# Nanobody substitutions against a DUF5318 protein

An aspartate in a loop places a negative charge beside the leucines, histidines and aromatic rings of the binding site. The target is a DUF5318 domain-containing protein from Actinomycetota, and the binder is a 125-residue nanobody.

Target sequence: MSGDFSRSGNTSELASIDYLLAKKSLLREYKAGQIAKHELCDAHPDLIRAAKSIGMPSGELCEVCGSGDIVHVSYAFGPKLPSHGRCISGSDELARLRATVSQFTCYVVEVCPECHWNHLVRQF

Starting nanobody: QVQLVESGGGLVQTGGSLRLSCAASGRRLFQFVMGWFRQAPGKEREFVSSIQWDDNTTFYANSVKGRFTISRDNAKNTVYLQMNSLKAEDTAVYYCAAHGIGVAFDPDYYGYYYWGQGTQVTVSS

Co-folded model of the target and the binder:
């Protein structure tokens, strides 16, 4: 395998990829003045709309703007799912998806609805 | 911000093959969907193919299915379009494009995509 992070998990914590270190590194560069705010606050309008309508509160403030409340938005992709992904509105929907679809990957994105910061959090 | 640079275009005879490359640079490249569009003279830009950031989920326009293959090398931040069995109607400028999570490729949202400069593909008899 190349050095890619496409690792297969096969334990109870398996298969998930956590993007925390990538996020911390990026925010460190931003706080050091190496990245402009507009380069980070580039969430697509559809993602912002999803964040405002079905975003799950994270309990954390946005580190870029300092004032927005971070939400999580989840999308499932797979062979039997829509090409643009299925936006997941809660844990009950995820549980039903796992029961009815044999193959999918779920991507969790953190979004600031105020300044439009966005970053992958994890995938599983 | 994401920057995209295409290469690999050129002149080829019908039935021939070309491989296009799109080198991406910028931040958070791992969270972008990458794809290819093309624009023939006098026509609107049209979708060709896209690949999710996990490189396992791919989509193709009907006109290219079975002939074109999209792939992604995350170590090189490069997306490829292998074009086989080329036809005259494949002649166009090919553009690499990228967009973030939560979006299908949609002409109404082109202003929110990052675009390359394009590479010319010409298929002659």
């Amino acid at each position: 395998m190349s050095g890619d992070f496409s690792r297969s998990g096969n334990t109870s914590e398996l298969a998930s990829i956590d993007y925390l270190l990538a996020k911390k590194s990026l925010l460190r560069e931003y706080k050091a003045g190496q990245i402009a705010k507009h380069e980070l606050c580039d969430a697509h309008p559809d993602l912002i709309r999803a964040a405002k309508s079905i975003g799950m509160p994270s309990g954390e403030l946005c580190e870029v703007c300092g004032s927005g409340d971070i939400v999580h938005v989840s999308y499932a992709f797979g062979p039997k799912l829509p090409s643009h992904g299925r936006c997941i509105s809660g844990s009950d929907e995820l549980a039903r998806l796992r029961a009815t679809v044999s193959q999918f990957t779920c991507y969790v994105v953190e979004v600031c609805p105020e300044c439009h910061w966005n970053h992958l959090v994890r995938q599983f | 911000q994401v920057q995209l640079v295409e290469s690999g275009g050129g002149l080829v005879q019908t039935g021939g093959s070309l491989r296009l490359s799109c080198a991406a640079s910028g931040r958070r490249l791992f969270q972008f969907v990458m794809g290819w569009f093309r624009q023939a003279p006098g026509k609107e830009r049209e979708f060709v193919s896209s690949i999710q950031w996990d490189d396992n989920t791919t989509f193709y326009a009907n006109s290219v299915k079975g002939r074109f293959t999209i792939s992604r090398d995350n170590a090189k931040n490069t997306v490829y379009l292998q074009m086989n069995s080329l036809k005259a109607e494949d002649t166009a400028v090919y553009y690499c494009a990228a967009h973030g999570i939560g979006v299908a490729f949609d002409p109404d949202y082109y202003g929110y995509y990052y675009w390359g400069q394009g590479t010319q593909v010409t298929v002659s008899s």

All structures and binding outcomes here are computed, not measured. Numbering is sequential along each chain rather than by an antibody scheme.

Initially, the binder's CDR1 loop meets the target around that aspartate, Asp42, and Asn118 to Leu120. CDR2 covers target Phe77, while CDR3 reaches target His44, Tyr75 and His84. Each mutant is made from the best binder so far, the incumbent, and compared with it.

## Mutant 1

If Arg28 in CDR1 is changed to His, predicted binding goes down. The arginine forms a salt bridge with target Asp42 and hydrogen bonds to the target backbone at Glu39, Leu40 and Asn118. Histidine, shorter and mostly neutral, keeps no stable contact, and the binder shifts.

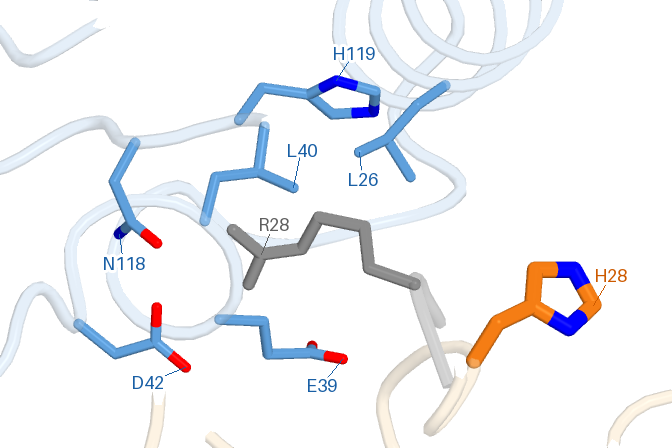
Arg28 to His, with the old side chain gray, the new one orange, and target residues including Glu39, Asp42 and Asn118 blue. Each close-up shows one of several predicted models, with close polar atoms joined by dashes; some don't hold up in repeat predictions, and the text doesn't count them.

## Mutant 2

With Arg28 to Thr, modelled binding deteriorates sharply. The binder cannot be placed reliably, plausibly because threonine has neither arginine's reach nor its charge.

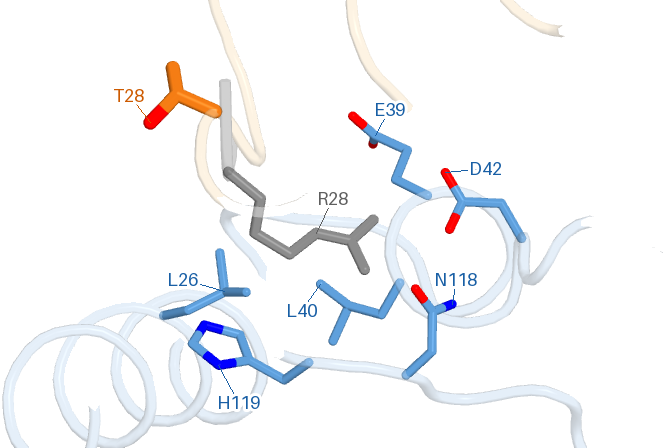
Arg28 to Thr, with target Leu26, Asp42 and Asn118.

## Mutant 3

The Phe105 to Ser mutant is predicted to associate more readily and becomes the incumbent. Phenylalanine at this CDR3 position has no lasting contact, whereas the serine's backbone hydrogen-bonds to target His84, suggesting that the smaller residue lets the loop settle. Binder Phe59 also gains contact with target Pro82.

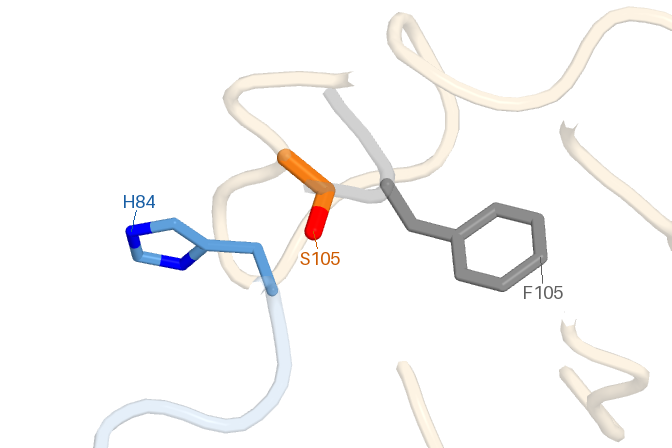
Phe105 to Ser, with target His84.

## Mutant 4

Gln52 to Met in CDR2 is combined with Val103 to Gly in CDR3. The computed outcome is an improvement, and both are kept. Methionine retains contact with target Phe77 and adds Tyr107, a reasonable fit for a flexible, nonpolar chain. Glycine gives up most contact with target His44, but neighboring binder Gly102 gains a main-chain hydrogen bond with target Leu47. Either substitution could be responsible.

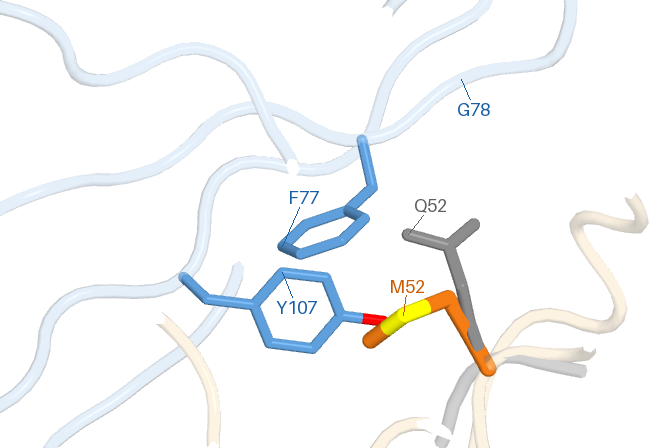
Gln52 to Met, with target Phe77, Gly78 and Tyr107.

## Mutant 5

Under Gln31 to Glu, Thr57 to Val and Gly100 to Lys, one in each CDR, predicted affinity falls steeply. Lys100 engages target Asp42 and Asn118, but the binder moves: Glu31 lies against target Leu26 instead of His119 and Leu120, and Val57 leaves target Gly78. Binder Arg27 loses its salt bridge to target Glu29.

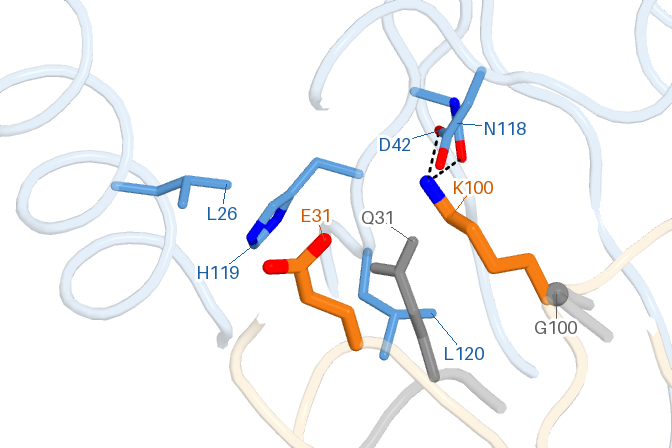
Gln31 to Glu and Gly100 to Lys, with target Leu26, Asp42 and Asn118.

## Mutant 6

According to the model, Ala104 to Glu decreases binding. This CDR3 position loses its backbone hydrogen bond to target His44 and brings a carboxylate near target Asp46, which probably repels it. The bond between binder Gly102 and target Leu47 also disappears.

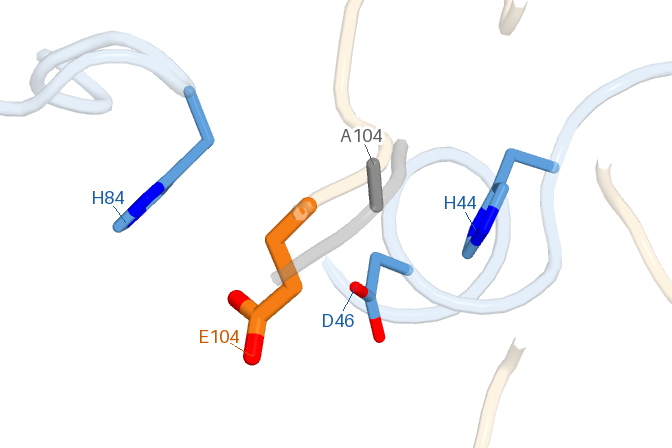
Ala104 to Glu, with target His44, Asp46 and His84.

## Mutant 7

If Arg28 to Thr, Ala104 to Leu and Tyr114 to Glu are applied, expected binding drops greatly. No dependable complex emerges. Arg28 and CDR3's Tyr114 both bond to target Asp42 in the incumbent, although Thr28 alone already produces a large loss.

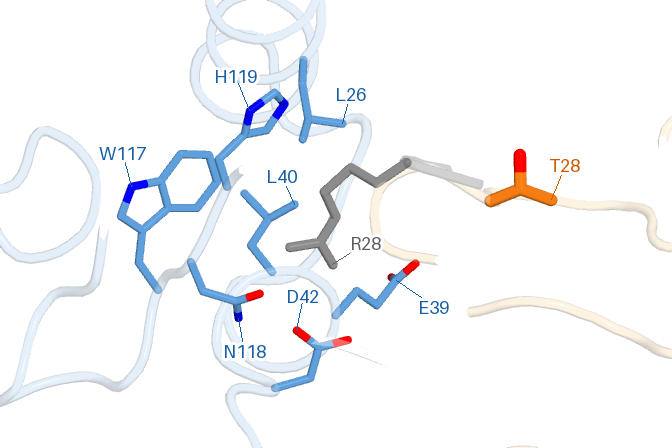
Arg28 to Thr, overlaid on the incumbent's pose, with target Asp42, Trp117 and Asn118.

## Mutant 8

With Gln31 to Glu alone, predicted binding deteriorates severely. The residue keeps its contacts with target His119 and Leu120 but loses its hydrogen bond to Asn118. Glutamate's side chain cannot donate such a bond, and its uncompensated charge may be unwelcome in a site containing Asp42.

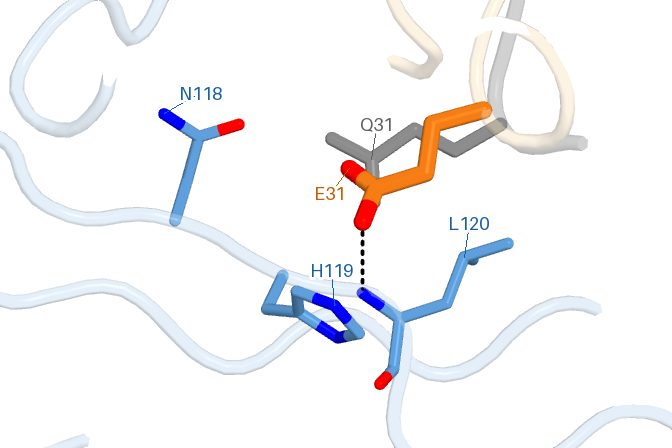
Gln31 to Glu, with target Asn118, His119 and Leu120.

## Mutant 9

The mutant pairing Arg28 to Thr with Gln31 to Glu is expected to associate far less readily. Each is damaging alone, and each replaces a hydrogen-bond partner of target Asn118. Together they leave the binder's position unresolved.

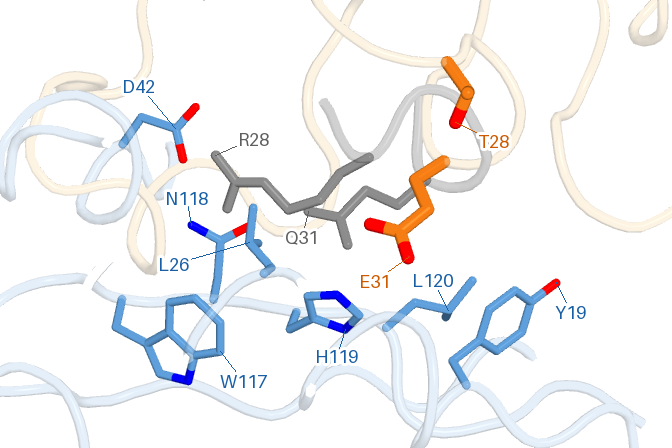
Arg28 to Thr and Gln31 to Glu, overlaid on the incumbent's pose, with target Asp42, Asn118 and Leu120.

## Mutant 10

Phe30 to Leu accompanies Gln31 to Glu. The predicted outcome is a large decline, with no trustworthy bound structure. Leucine removes the CDR1 ring that rests against target Tyr19, Ala22, His119 and Leu120, but Glu31 could account for the decline itself.

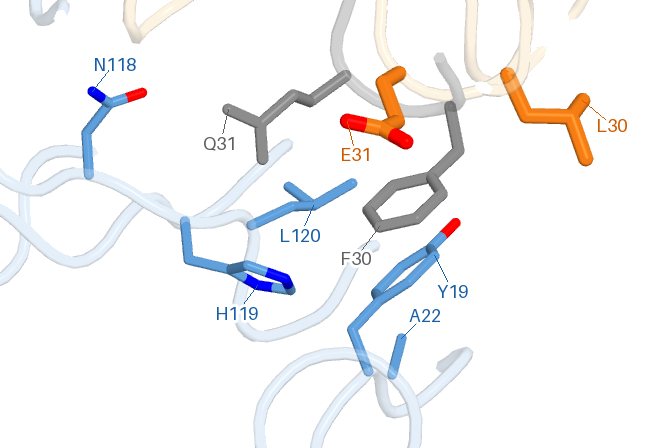
Phe30 to Leu and Gln31 to Glu, overlaid on the incumbent's pose, with target Tyr19, His119 and Leu120.

## Mutant 11

Under Gln31 to Ser, Ile101 to Met and Gly103 to Asn, computed affinity moves far downward. Serine may be too short to reproduce glutamine's hydrogen bonds, and methionine may fit less well where Ile101 meets target Tyr75, Phe77, Tyr107 and Val109. The complex is too uncertain to assign a cause.

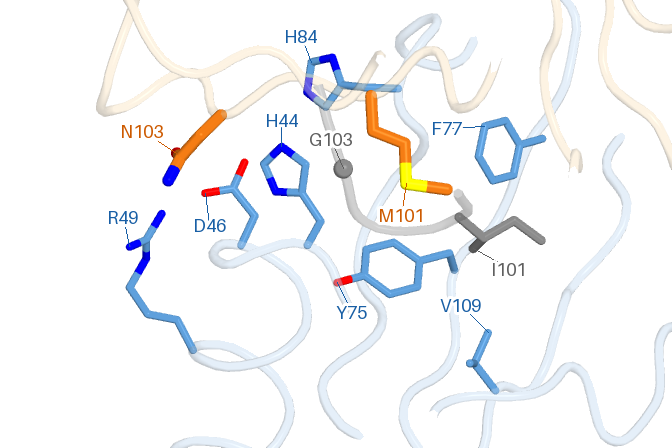
Ile101 to Met and Gly103 to Asn, overlaid on the incumbent's pose, with target His44, Tyr75 and Phe77.

## Mutant 12

According to the model, Gln31 to Glu, Gly100 to Lys and Asp106 to Val together increase binding, and all three enter the incumbent. Where glycine has no stable contact, Lys100 forms a salt bridge with target Asp42 and hydrogen-bonds to Asn118, the partner that Glu31 gives up. Glu31 stays against target His119 and Leu120, and binder Asp54 gains contact with target Ile17 and Gln123.

Position 106 has no consistent target contact before or after. Adding lysine and removing aspartate may offset the charge of Glu31, but mutant 5 shows that Lys100 does not guarantee a rescue.

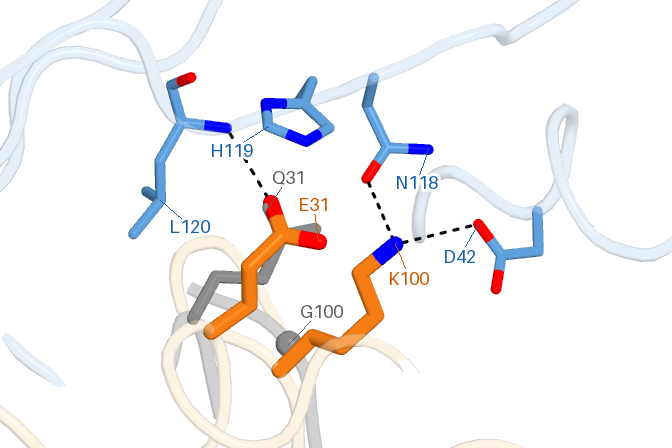
Gln31 to Glu and Gly100 to Lys, with target Asp42, Asn118 and Leu120.

## Mutant 13

If Thr57 to Val and Gly111 to Tyr are introduced, predicted binding goes down sharply. Tyr111 gives CDR3 new contacts with target His44 and Asp46, while Val57 trades target Gly78 for Thr105 and Tyr107. The binder shifts and its Arg27 loses target Glu29, as in mutant 5. This casts suspicion on the shared Val57 without isolating it.

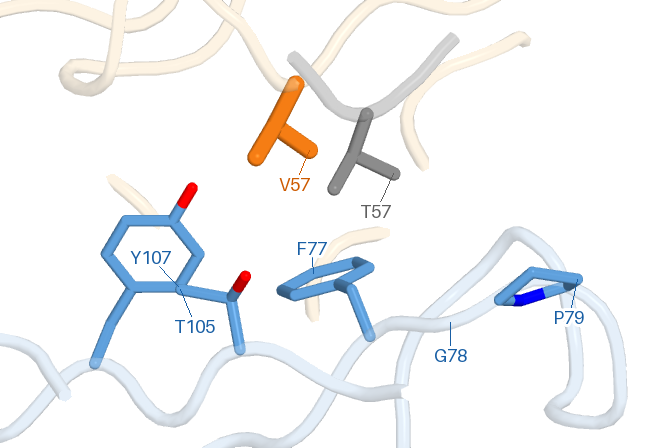
Thr57 to Val, with target Gly78, Thr105 and Tyr107.

## Mutant 14

With Arg28 to Tyr, Phe30 to Val and Lys100 to Arg, modelled binding deteriorates. Arg100 preserves the salt bridge to target Asp42 but not the hydrogen bond to Asn118. Neither Tyr28 nor Val30 holds the target, so a loosened CDR1 probably contributes.

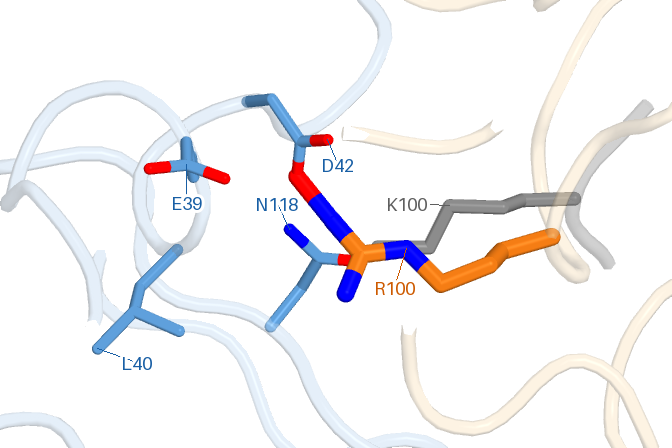
Lys100 to Arg, with target Asp42 and Asn118.

## Mutant 15

The mutant carrying Asn56 to Ser, Gly102 to Phe and Gly111 to Tyr is predicted to associate much less readily. Ser56 in CDR2 remains off the interface, and Tyr111 only grazes target His44. Phe102 nestles against target Leu47, Tyr75, Val109 and Leu120, but the binder moves and its Arg27 and Arg28 lose their bonds to target Glu29 and Asn118. Added bulk in CDR3 may displace CDR1.

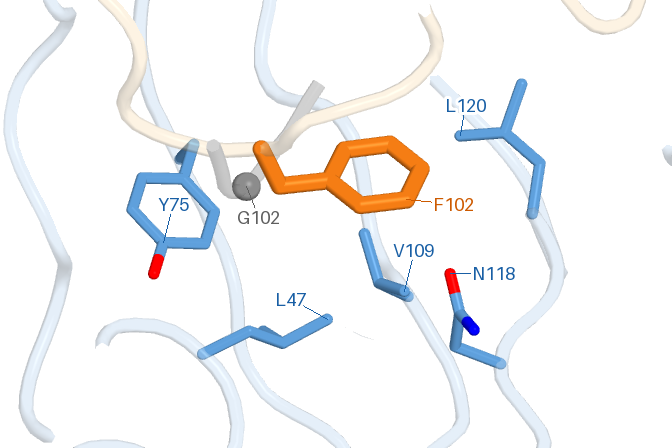
Gly102 to Phe, with target Leu47, Tyr75, Val109 and Leu120.

## Mutant 16

Arg28 to Thr is paired with Trp53 to Pro. The outcome for computed binding is a decline. Pro53 in CDR2 reaches target Tyr19 and Leu120, whereas the incumbent's tryptophan has no firm contact. Thr28, however, loses target Leu26 and Asn118, and the binder changes position.

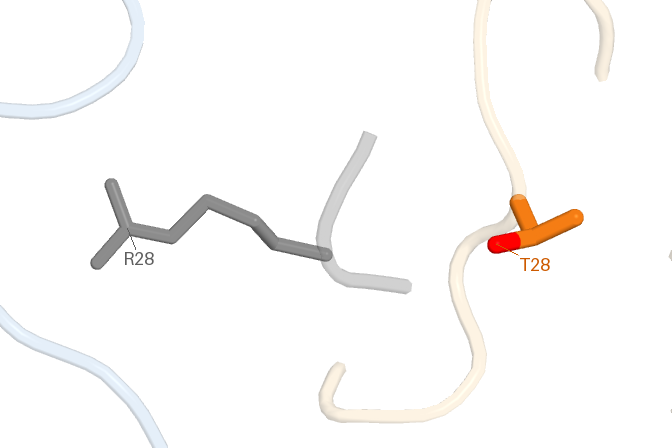
Arg28 to Thr, with the incumbent overlaid on the new pose and no target residue near enough to draw.

## Mutant 17

Under Lys100 to Asn, Ala104 to Phe and Tyr112 to Leu, predicted affinity drops heavily, and no reliable arrangement results. These CDR3 substitutions remove the charge paired with target Asp42, add bulk beside target His44, and take away the ring lying against His44 and Pro45. Their effects cannot be separated.

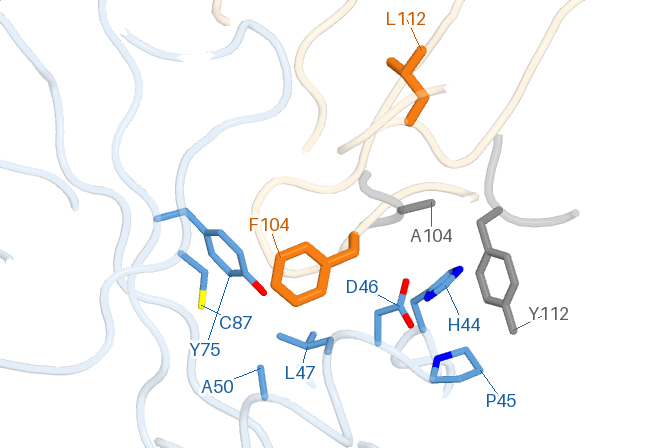
Ala104 to Phe and Tyr112 to Leu, with target His44, Pro45 and Asp46.

## Mutant 18

According to the model, Arg28 to Phe with Ala104 to Gln decreases binding. Phe28 still touches target Leu26, but its ring cannot hydrogen-bond to Asn118. Gln104 loses the backbone bond to target His44, and binder Phe30 slips off target His119 and Leu120.

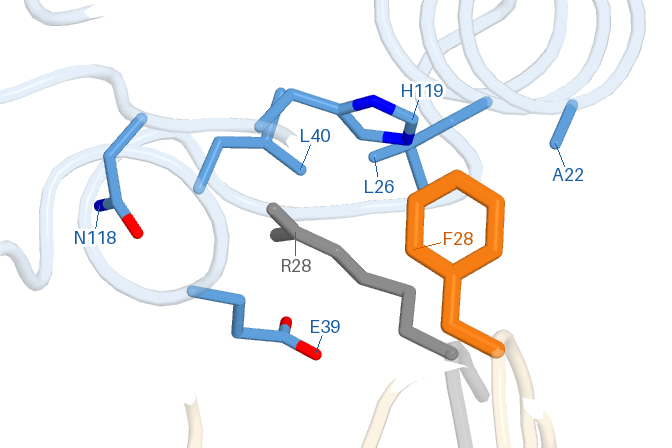
Arg28 to Phe, with target Leu26, Asn118 and His119.

## What the predictions favor

The best design is mutant 12, predicted to bind far better than the starting nanobody. It carries Gln31 to Glu, Gln52 to Met, Gly100 to Lys, Val103 to Gly, Phe105 to Ser and Asp106 to Val, and its interface is modelled with confidence.

Final nanobody: QVQLVESGGGLVQTGGSLRLSCAASGRRLFEFVMGWFRQAPGKEREFVSSIMWDDNTTFYANSVKGRFTISRDNAKNTVYLQMNSLKAEDTAVYYCAAHKIGGASVPDYYGYYYWGQGTQVTVSS

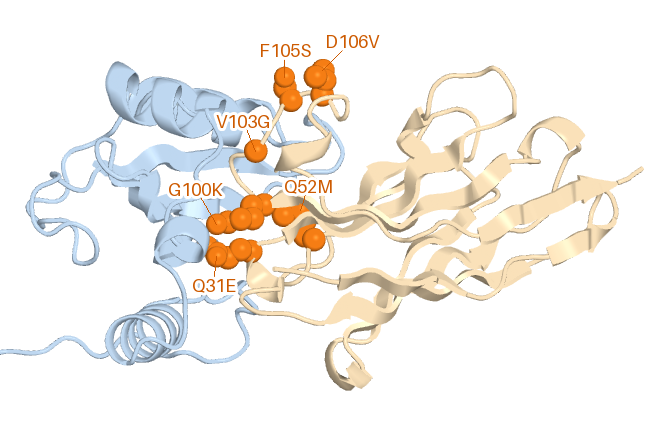
The final complex, with the target pale blue, the binder pale orange and the substituted side chains as orange spheres.

The predictions favor long, positive side chains facing the target's acidic and polar groups: binder Arg27 at Glu29, Arg28 at the Asn118 backbone, and Lys100 at Asp42 and Asn118. Every mutant that replaces Arg28 fares worse.

Nonpolar residues suit the rest of the core, with binder Phe30 against target Tyr19 and Leu120, and binder Met52, Phe59 and Ile101 around target Phe77. Near target His44 and His84, the favored CDR3 has small residues at positions 102 to 105 and a ring at 112, although much of this evidence comes from combined substitutions.

The predictions disfavor an acid at binder position 104, and Glu31 except in the company of Lys100 and Val106. Combinations containing Val57, Phe102 or Tyr111 also fare badly: they gain local contacts but shift the binder, apparently at the expense of CDR1's hold on the target.